# Fitting a nanobody to a DUF2493 domain

The surface covered by this nanobody is a patch where a helix, a short loop and exposed strands meet. It offers hydrophobic side chains to pack against and backbone groups to pair with. The target is a DUF2493 domain-containing protein from Coprobacillaceae.

Target sequence: MAKVVIAGPRNFTNKEFIFSKLLELEILYHDGKDWTEIVEGGAKGVDTIAKQYAEEFSYPLKEFPADWDKYGKSAGPLRNQQMAEYSDVLIAFYNGSRGTSNIIKQAMQHGLTIHIIPIQ

Starting nanobody, a VHH of 124 residues: QVQLQQSGGGLVQAGGSLRLSCAASGRISDNYMFGWFRQAPGKEREFVGGILLGYDITTYADSVRGRFTISRDDAKATVYLQMNSLKPEDTAVYYCATTRQGVRVTNFEEWAIWGQGTQVTVSS

Predicted structure:
């Protein structure tokens, strides 16, 4: 049973690609039966599409928004730490962005299973 | 078949430094990662730190963060572990390993290919 973080850049919006990769990965998890919850960080781009995926495929959703007004530059990393502590699997769509690098590093540290999907 | 050859290690006084090397005998695919583990007598093998080679992202166990650094030399197909400010509790056999992604990087049972191990002993 696994809580799955889906993460990636704010400017990657290819829904069909993201959905196809998530469907492929479900095969490794008993056709999605092991996924108890989808987790995302409330940003634009990949996070928004992860929310759409949870809605379309009827997964429970847990959103961890960053509080930029309260924490400034630390808001993203603090939110990413919360997600890594809460979750079991990371699926990251990755083009080198700093925000996605941060969640990958935190997921490695917290012992999450990690899937990196390279994008442009 | 890829093999990992370790070198470095030895005896050092507390506060000292050592650099461990892990050389691959052949090409490692971009979707592989390298990790360092250690095993003290009577303990289970534990994660020390790792690097995602294609992305140059590193992470470290809390017990070594700020003291240990992973680096690489792609021309030599070699990954290094620089160990600074060594403590007696760092005494262990150190192993490098490589595996495909899609695993829990801190779980030694999910790593596929292992180096032979090298002893690090830190005297007080």
């Amino acid at each position: 049973m696994a809580k799955v973080v889906i993460a990636g850049p704010r400017n990657f919006t290819n829904k069909e690609f993201i959905f196809s990769k998530l469907l492929e990965l479900e095969i490794l998890y008993h056709d999605g039966k092991d996924w108890t919850e989808i987790v995302e960080g409330g940003a634009k781009g990949v996070d928004t599409i992860a929310k759409q995926y949870a809605e379309e495929f009827s997964y429970p959703l847990k959103e961890f928004p960053a509080d930029w007004d309260k924490y400034g530059k630390s808001a993203g990393p603090l939110r990413n730490q919360q997600m890594a502590e809460y979750s079991d699997v990371l699926i990251a769509f990755y083009n080198g962005s700093r925000g996605t690098s941060n969640i990958i590093k935190q997921a490695m540290q917290h012992g999450l299973t990690i899937h990196i999907i390279p994008i442009q | 078949q890829v093999q990992l050859q370790q070198s470095g290690g030895g005896l050092v006084q507390a506060g000292g430094s050592l650099r461990l090397s892990c050389a691959a005998s052949g090409r490692i695919s971009d979707n592989y990662m390298f990790g360092w583990f250690r095993q003290a007598p009577g303990k289970e093998r534990e994660f020390v730190g790792g690097i995602l080679l294609g992305y140059d992202i590193t992470t470290y166990a809390d017990s070594v963060r700020g003291r240990f650094t992973i680096s690489r030399d792609d021309a030599k197909a070699t990954v290094y572990l620089q160990m600074n400010s060594l403590k007696p509790e760092d005494t262990a056999v150190y192993y490098c390993a490589t595996t495909r992604q899609g695993v829990r990087v801190t779980n030694f049972e999910e790593w596929a290919i292992w180096g032979q191990g090298t002893q690090v002993t830190v005297s007080s």

None of these binders has been made or tested, and all structures and binding effects are predictions. Numbering runs sequentially along each chain and follows no antibody scheme.

In the starting model, the binder's CDR2 rests against target Tyr94, Ile104, Lys105, Met108 and Ile116. CDR3 follows the target's loop and strand from Gly111 to Ile116 and also touches Met108, while framework residues Asp62 and Arg65 hydrogen-bond to target Gln109. Each design is built on the best sequence so far, called the template, and compared with it. Mutations always refer to the binder.

## 1. G102W

The binder is changed by G102W in CDR3, and what follows is a severe predicted impairment of binding. Binder Gly102 forms a backbone-to-backbone hydrogen bond with target Ile114. With tryptophan there, the nanobody cannot be placed reliably on the target. Backbone pairing draws two chains close together, so a bulky indole probably has trouble fitting. The template is unchanged.

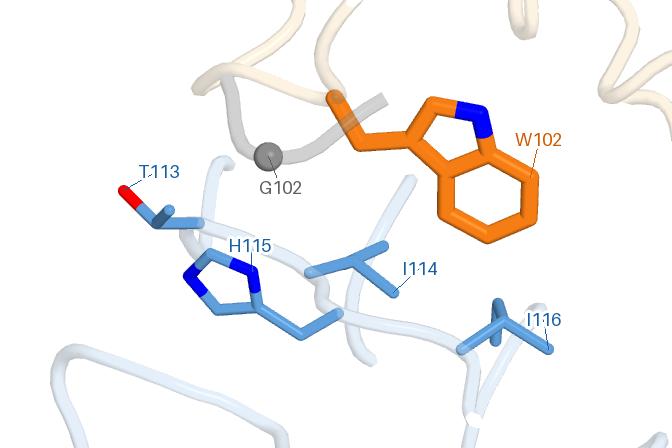
G102W beside target Thr113 to Ile116, with the old side chain in gray, the new one in orange and target residues in blue. These views use one predicted model apiece and draw its polar contacts as dashes; the text goes by what most predictions agree on, which may be fewer bonds.

## 2. D56G and T106N

The predicted outcome of D56G with T106N is no real change in binding. Binder position 56, in CDR2, makes no lasting contact as either aspartate or glycine. In CDR3, Thr106 lies against target Gly111, which asparagine only grazes. The hydrogen bonds from binder Asp62 and Arg65 to target Gln109 also disappear, suggesting that they are dispensable. The pair is not adopted.

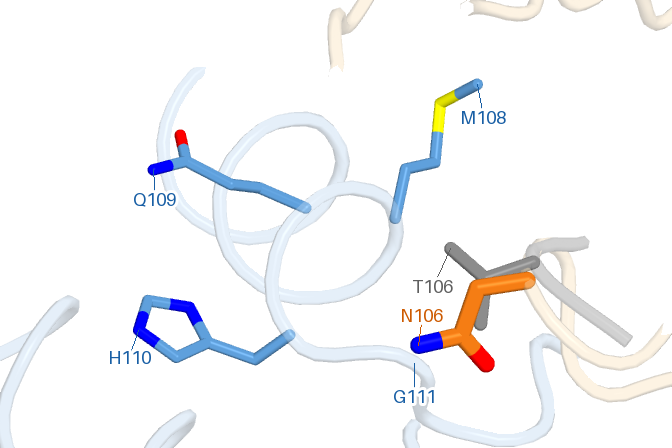
T106N with target Met108, Gln109, His110 and Gly111.

## 3. T106N and W111Y

This design combines T106N and W111Y in CDR3, and the computed verdict is strongly stabilizing for binding. Binder Asn106 again only brushes target Gly111, and neither aromatic residue at binder position 111 steadily touches the target. Elsewhere, binder Ile57 gains packing against target Met108, binder Thr58 gains a backbone hydrogen bond to target Lys105, and binder Asp62 loses its bond to target Gln109.

Comparison with design 2 hints that W111Y helps indirectly, perhaps by altering how the loops sit, but neither mutation is examined alone. Both enter the template.

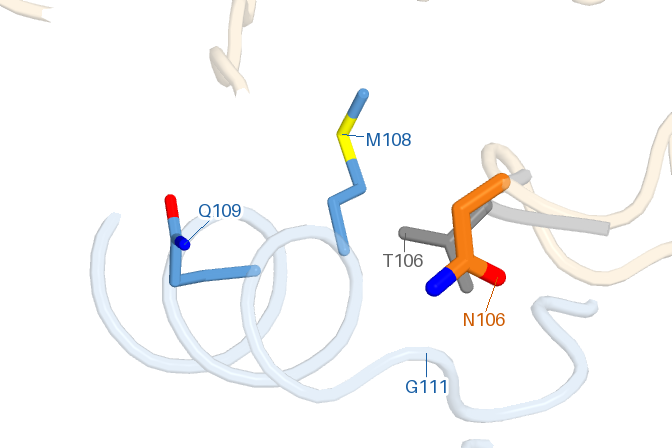
T106N with target Met108, Gln109 and Gly111.

## 4. G50D

The G50D design is predicted to bind far more weakly than the template. Binder Gly50, in CDR2, sits just within reach of target Met108, and with aspartate no dependable model of the complex emerges. A likely reason is that the mutation puts bulk and charge into a confined spot beside a hydrophobic side chain. Glycine stays.

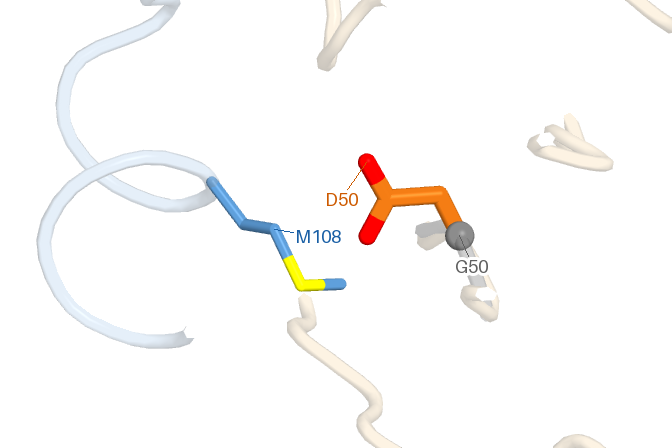
G50D with target Met108.

## 5. Y55P

With Y55P in place, predicted binding rises. Proline at this CDR2 position packs against target Tyr94 and Ile116, just as tyrosine does. Binder Leu52 now reaches target Ile114, while binder Ile57 lets go of target Tyr94. A large aromatic ring thus seems unnecessary here. Proline offers a compact nonpolar surface and restricts the backbone, which may hold the loop in a suitable shape. Y55P joins the template.

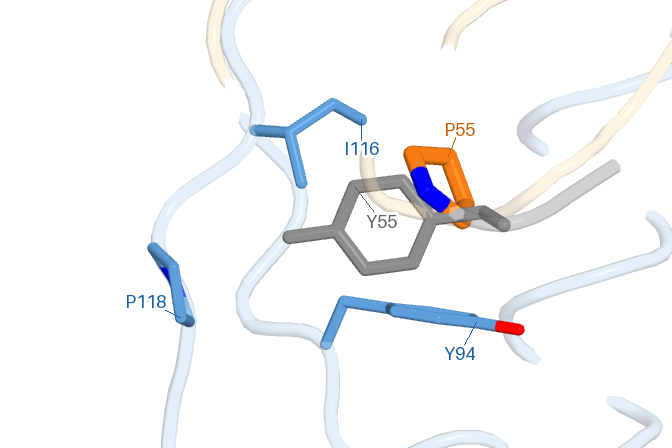
Y55P with target Tyr94, Ile116 and Pro118.

## 6. G50A and V105F

The binder is changed by G50A in CDR2 and V105F in CDR3, and modelled binding is greatly impaired. Binder Ala50 skims target Met108 as glycine does, and binder Phe105 keeps valine's contact with that methionine. However, binder Arg104 loses its packing along target Gly111, Leu112 and Thr113. Extra volume around the methionine may lever CDR3 away, though either mutation could be responsible. Both are discarded.

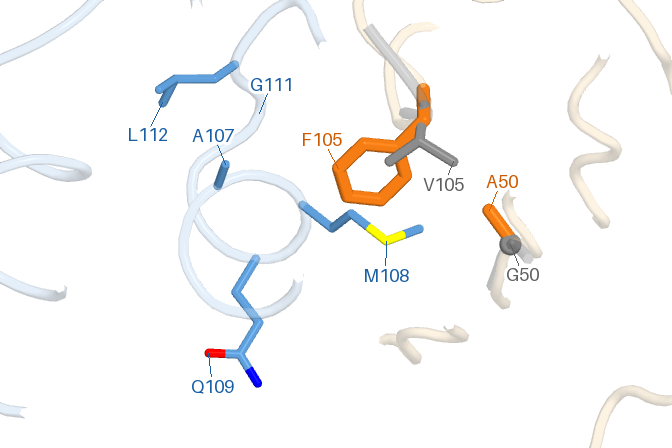
V105F and G50A with target Ala107, Met108, Gln109, Gly111 and Leu112.

## 7. I57V and G102S

The expected outcome of I57V with G102S is a large loss of binding. In the template, CDR2 residue Ile57 nestles against Ser101, Ile104, Lys105 and Met108 of the target helix, and binder Gly102 pairs with target Ile114. The mutant has no trustworthy placement, so its contacts cannot be read. Valine may underfill the helix site, serine may disturb the strand pairing, or both. The template stands.

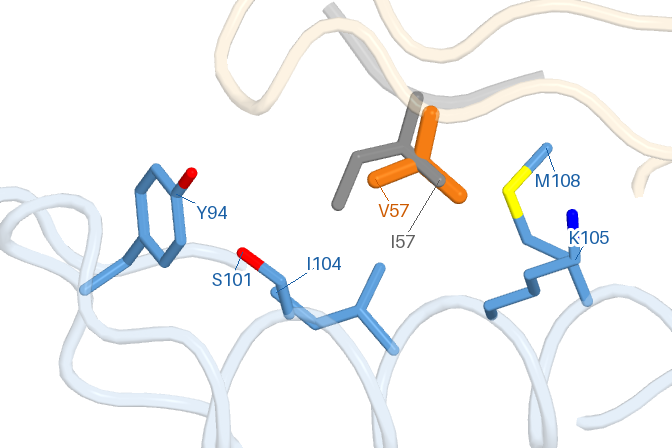
I57V with target Tyr94, Ser101, Ile104, Lys105 and Met108.

## 8. G102N and V105D

Here the mutations are G102N and V105D, and the computed verdict is strongly destabilizing for binding. The nanobody shifts on the target. Binder Asn102 lacks glycine's bond to target Ile114, and binder residue 105 leaves target Met108 for Leu28. New contacts form, including binder Met33 with target Met108 and binder Phe47 with target Gln109, but binder Ile57 and Thr58 lose part of their hold on the helix.

A carboxylate is a poor partner for methionine, which could drive the shift, although losing the glycine may matter as much. Neither mutation is kept.

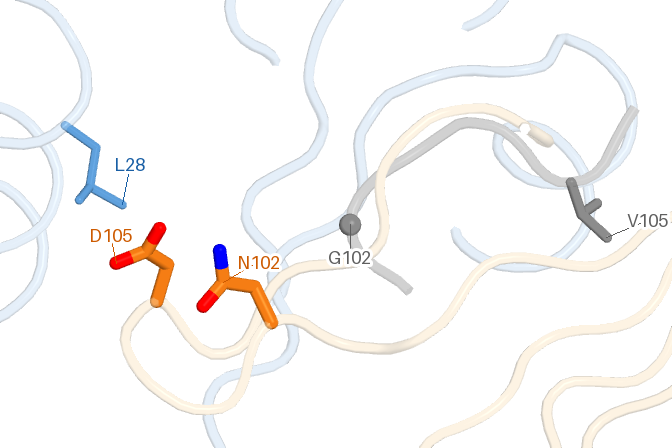
V105D and G102N with target Leu28, the old binder superimposed on the new pose.

## 9. I57W

Binding of the I57W design is predicted to be much weaker than that of the template. Tryptophan retains isoleucine's contacts with target Ser101, Ile104 and Lys105 but misses Met108. The disruption spreads: binder Pro55 leaves target Ile116, binder Thr58 loses its bond to target Lys105, and binder Val103 no longer pairs with target Ile114. The indole seems to act as a wedge, so being hydrophobic is not enough at this position. Isoleucine stays.

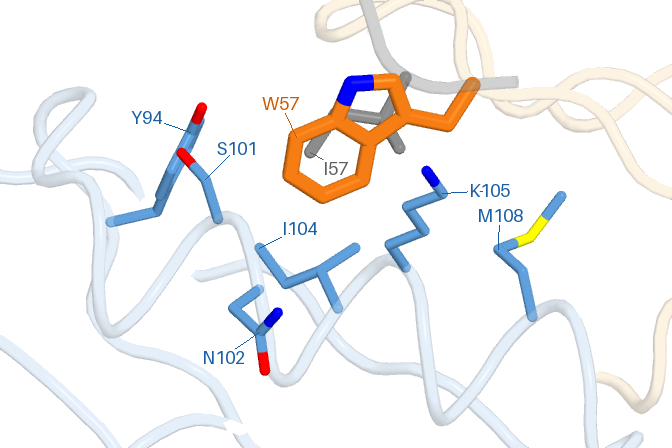
I57W with target Tyr94, Ser101, Asn102, Ile104, Lys105 and Met108.

## 10. M33V and T59S

With M33V and T59S in place, modelled binding rises. Binder position 33, in CDR1, has no persistent target contact before or after. In CDR2, Ser59 keeps threonine's packing against target Met108 but lacks the hydrogen bond that threonine makes to target Gln109 in the template. Binder Leu52 also loses touch with target Ile116, and binder Gln101 with target His115. These contacts do not explain the gain. Both mutations pass into the template.

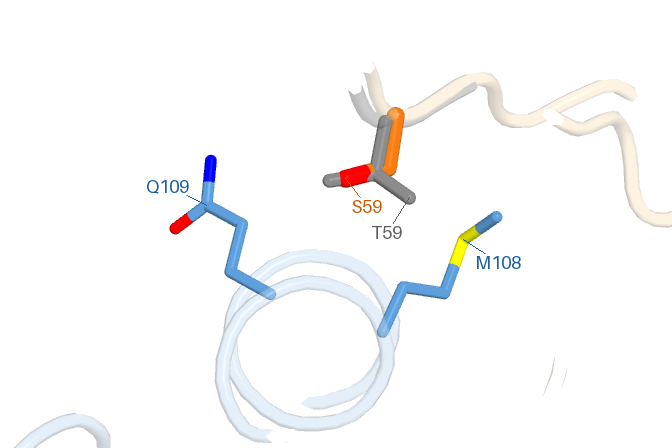
T59S with target Met108 and Gln109.

## 11. P55F and S59V

The binder is changed by P55F and S59V in CDR2, and the prediction is impaired binding. Binder Phe55 meets target Tyr94 and Ile116 as proline does, and binder Val59 touches target Gln109 as well as Met108. Binder Leu52 loses target Ile114, while binder Ile57 trades target Ser101 for Tyr94. This largely undoes the rearrangement in design 5, consistent with proline shaping the loop, though valine may share the blame. Proline and serine remain.

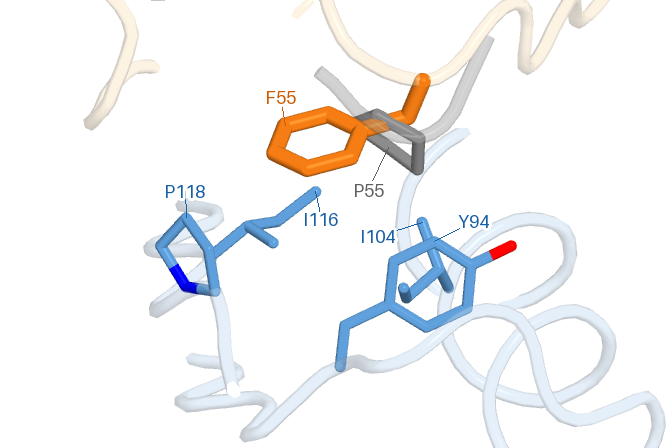
P55F with target Tyr94, Ile104, Ile116 and Pro118.

## 12. G102K

The computed outcome of G102K is a loss of binding. Lysine lies against target His115, but glycine's backbone bond to target Ile114 is gone. So are the bonds from binder Gln101 to target Ile116 and from binder Thr58 to target Lys105. Binder Ser59 picks up that target lysine, and binder Ile57 exchanges target Met108 for Tyr94.

The penalty is smaller than with tryptophan, perhaps because lysine can bend aside. Even so, the new contacts apparently fail to make up for the strand pairing, and Gly102 is retained.

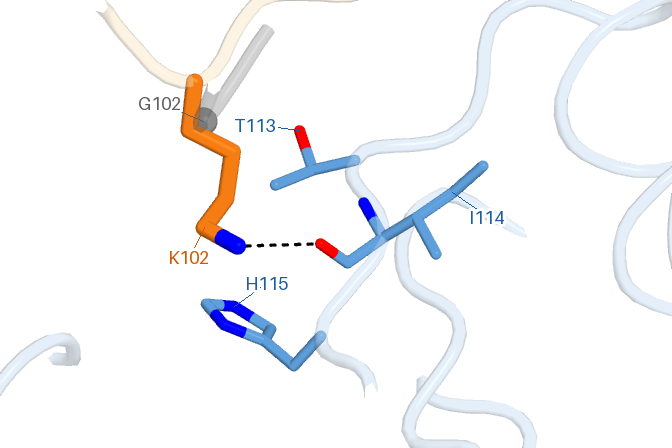
G102K with target Thr113, Ile114 and His115, the old binder superimposed on the new pose.

## 13. N106I

For N106I, the predicted verdict is neutral for binding. Isoleucine settles against target Gly111, which asparagine hardly reaches, and binder Ile57 adds a contact with target Tyr94. Glycine offers little surface to bury, which may be why closer packing at this CDR3 position earns nothing. The template keeps Asn106.

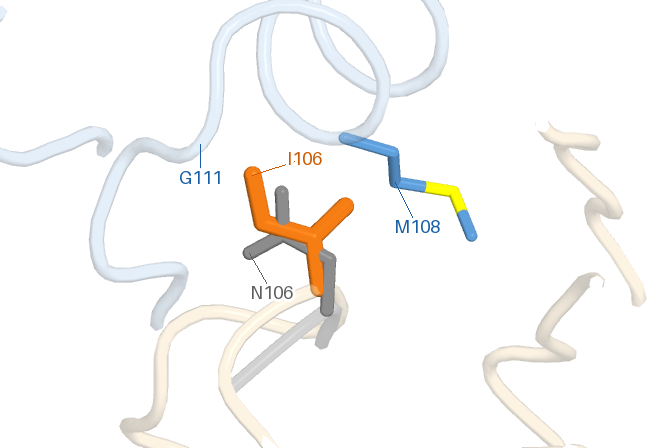
N106I with target Met108 and Gly111.

## 14. I57H and Q101L

The design carrying I57H and Q101L is expected to bind far more weakly than the template. Binder His57 hydrogen-bonds to the backbone and side chain of target Ser101 and still touches Ile104 and Lys105, but loses Met108. In CDR3, Gln101 packs against target Ile116 and bonds to its backbone, whereas leucine merely grazes target Leu28. Binder Thr58 also parts from target Lys105, and binder Arg104 from target Leu112.

The pair plausibly mismatches both sites, placing a polar ring on a largely nonpolar patch and removing an amide that serves the target backbone. Neither is carried forward.

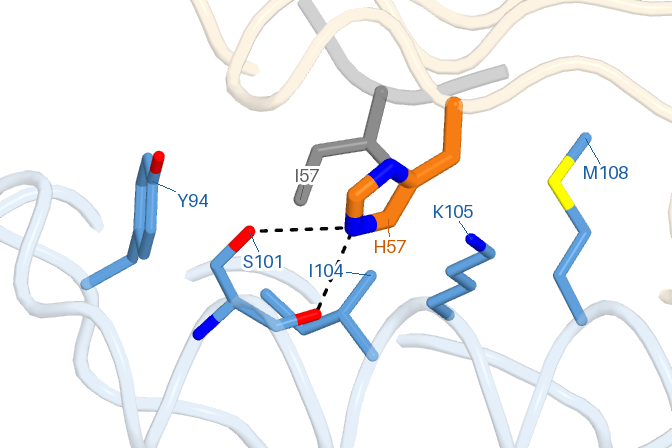
I57H with target Tyr94, Ser101, Ile104, Lys105 and Met108.

## 15. D56G and S59T

With D56G and S59T in place, predicted binding stays level. Binder position 56 again has no stable partner, and binder Thr59 packs against target Met108 like serine. Binder Leu52 regains target Ile116, and binder Gln101 regains target His115, without evident benefit. The result hints that M33V matters in design 10, but the accompanying D56G prevents a clean conclusion. The template is unchanged.

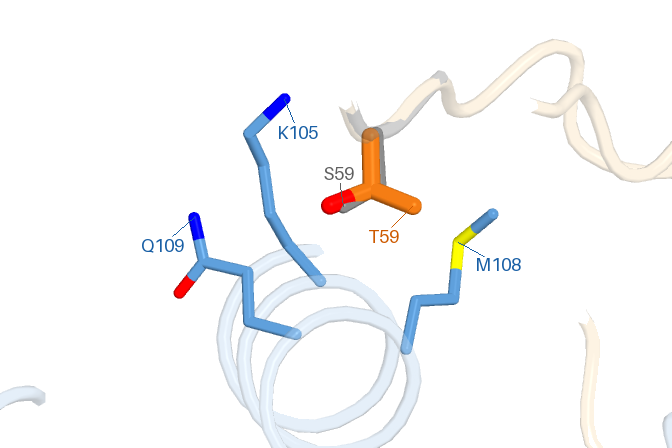
S59T with target Lys105, Met108 and Gln109.

## 16. T58I and Q101S

The binder is changed by T58I and Q101S, and modelled binding is impaired. In CDR2, the backbone hydrogen bond from Thr58 to target Lys105 gives way to glancing contacts with target Lys105 and Met108. Binder Ser101 bonds to the backbone of target Ile114, giving up glutamine's bond and packing at Ile116. Serine may be too short to stand in for glutamine, but the two effects cannot be separated. Neither mutation is kept.

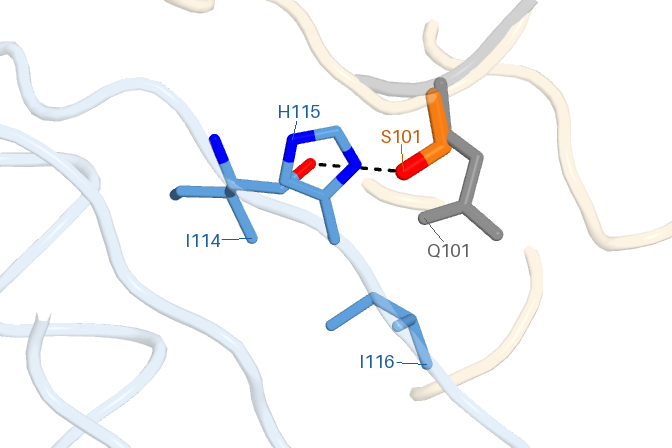
Q101S with target Ile114, His115 and Ile116.

## What the target asks of a binder

The best design overall is design 10, which carries M33V, Y55P, T59S, T106N and W111Y. It is predicted to bind far better than the starting nanobody, and its interface is modelled with confidence.

Its sequence: QVQLQQSGGGLVQAGGSLRLSCAASGRISDNYVFGWFRQAPGKEREFVGGILLGPDITSYADSVRGRFTISRDDAKATVYLQMNSLKPEDTAVYYCATTRQGVRVNNFEEYAIWGQGTQVTVSS

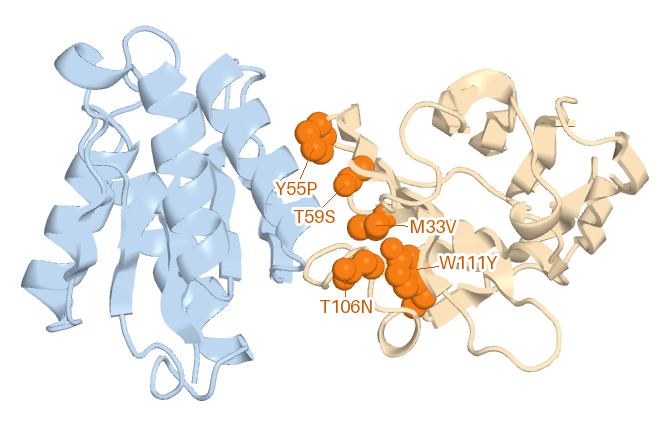
The whole final complex, with the target in pale blue, the binder in pale orange and the side chains that differ from the start as orange spheres.

Along the target strand, the predictions favor a CDR3 that pairs backbone to backbone. Binder Gly102 and Val103 bond to target Ile114, and every design that replaces the glycine fares worse. Beside them, the long amide of binder Gln101 reaches target Ile116, and binder Arg104 lies along target Gly111 to Thr113.

On the helix, the predictions favor nonpolar side chains of moderate size. Binder Ile57 spans target Ser101, Ile104, Lys105 and Met108, and binder Thr58 adds a backbone bond to the lysine. Binder Leu52, Val105 and a small serine or threonine at 59 surround the methionine, with Gly50 leaving room for it. Against target Tyr94 and Ile116, proline is preferred at binder position 55.

Binder positions 56 and 106 appear tolerant. Binder Val33 and Tyr111 are worth retaining despite having no steady contact, since each arrives in a pair that improves predicted binding. The changes to avoid are a side chain at binder position 102, tryptophan at 57 and aspartate at 50. Paired mutations also argue, less directly, against bulk or charge at 105 and against replacing the glutamine at 101.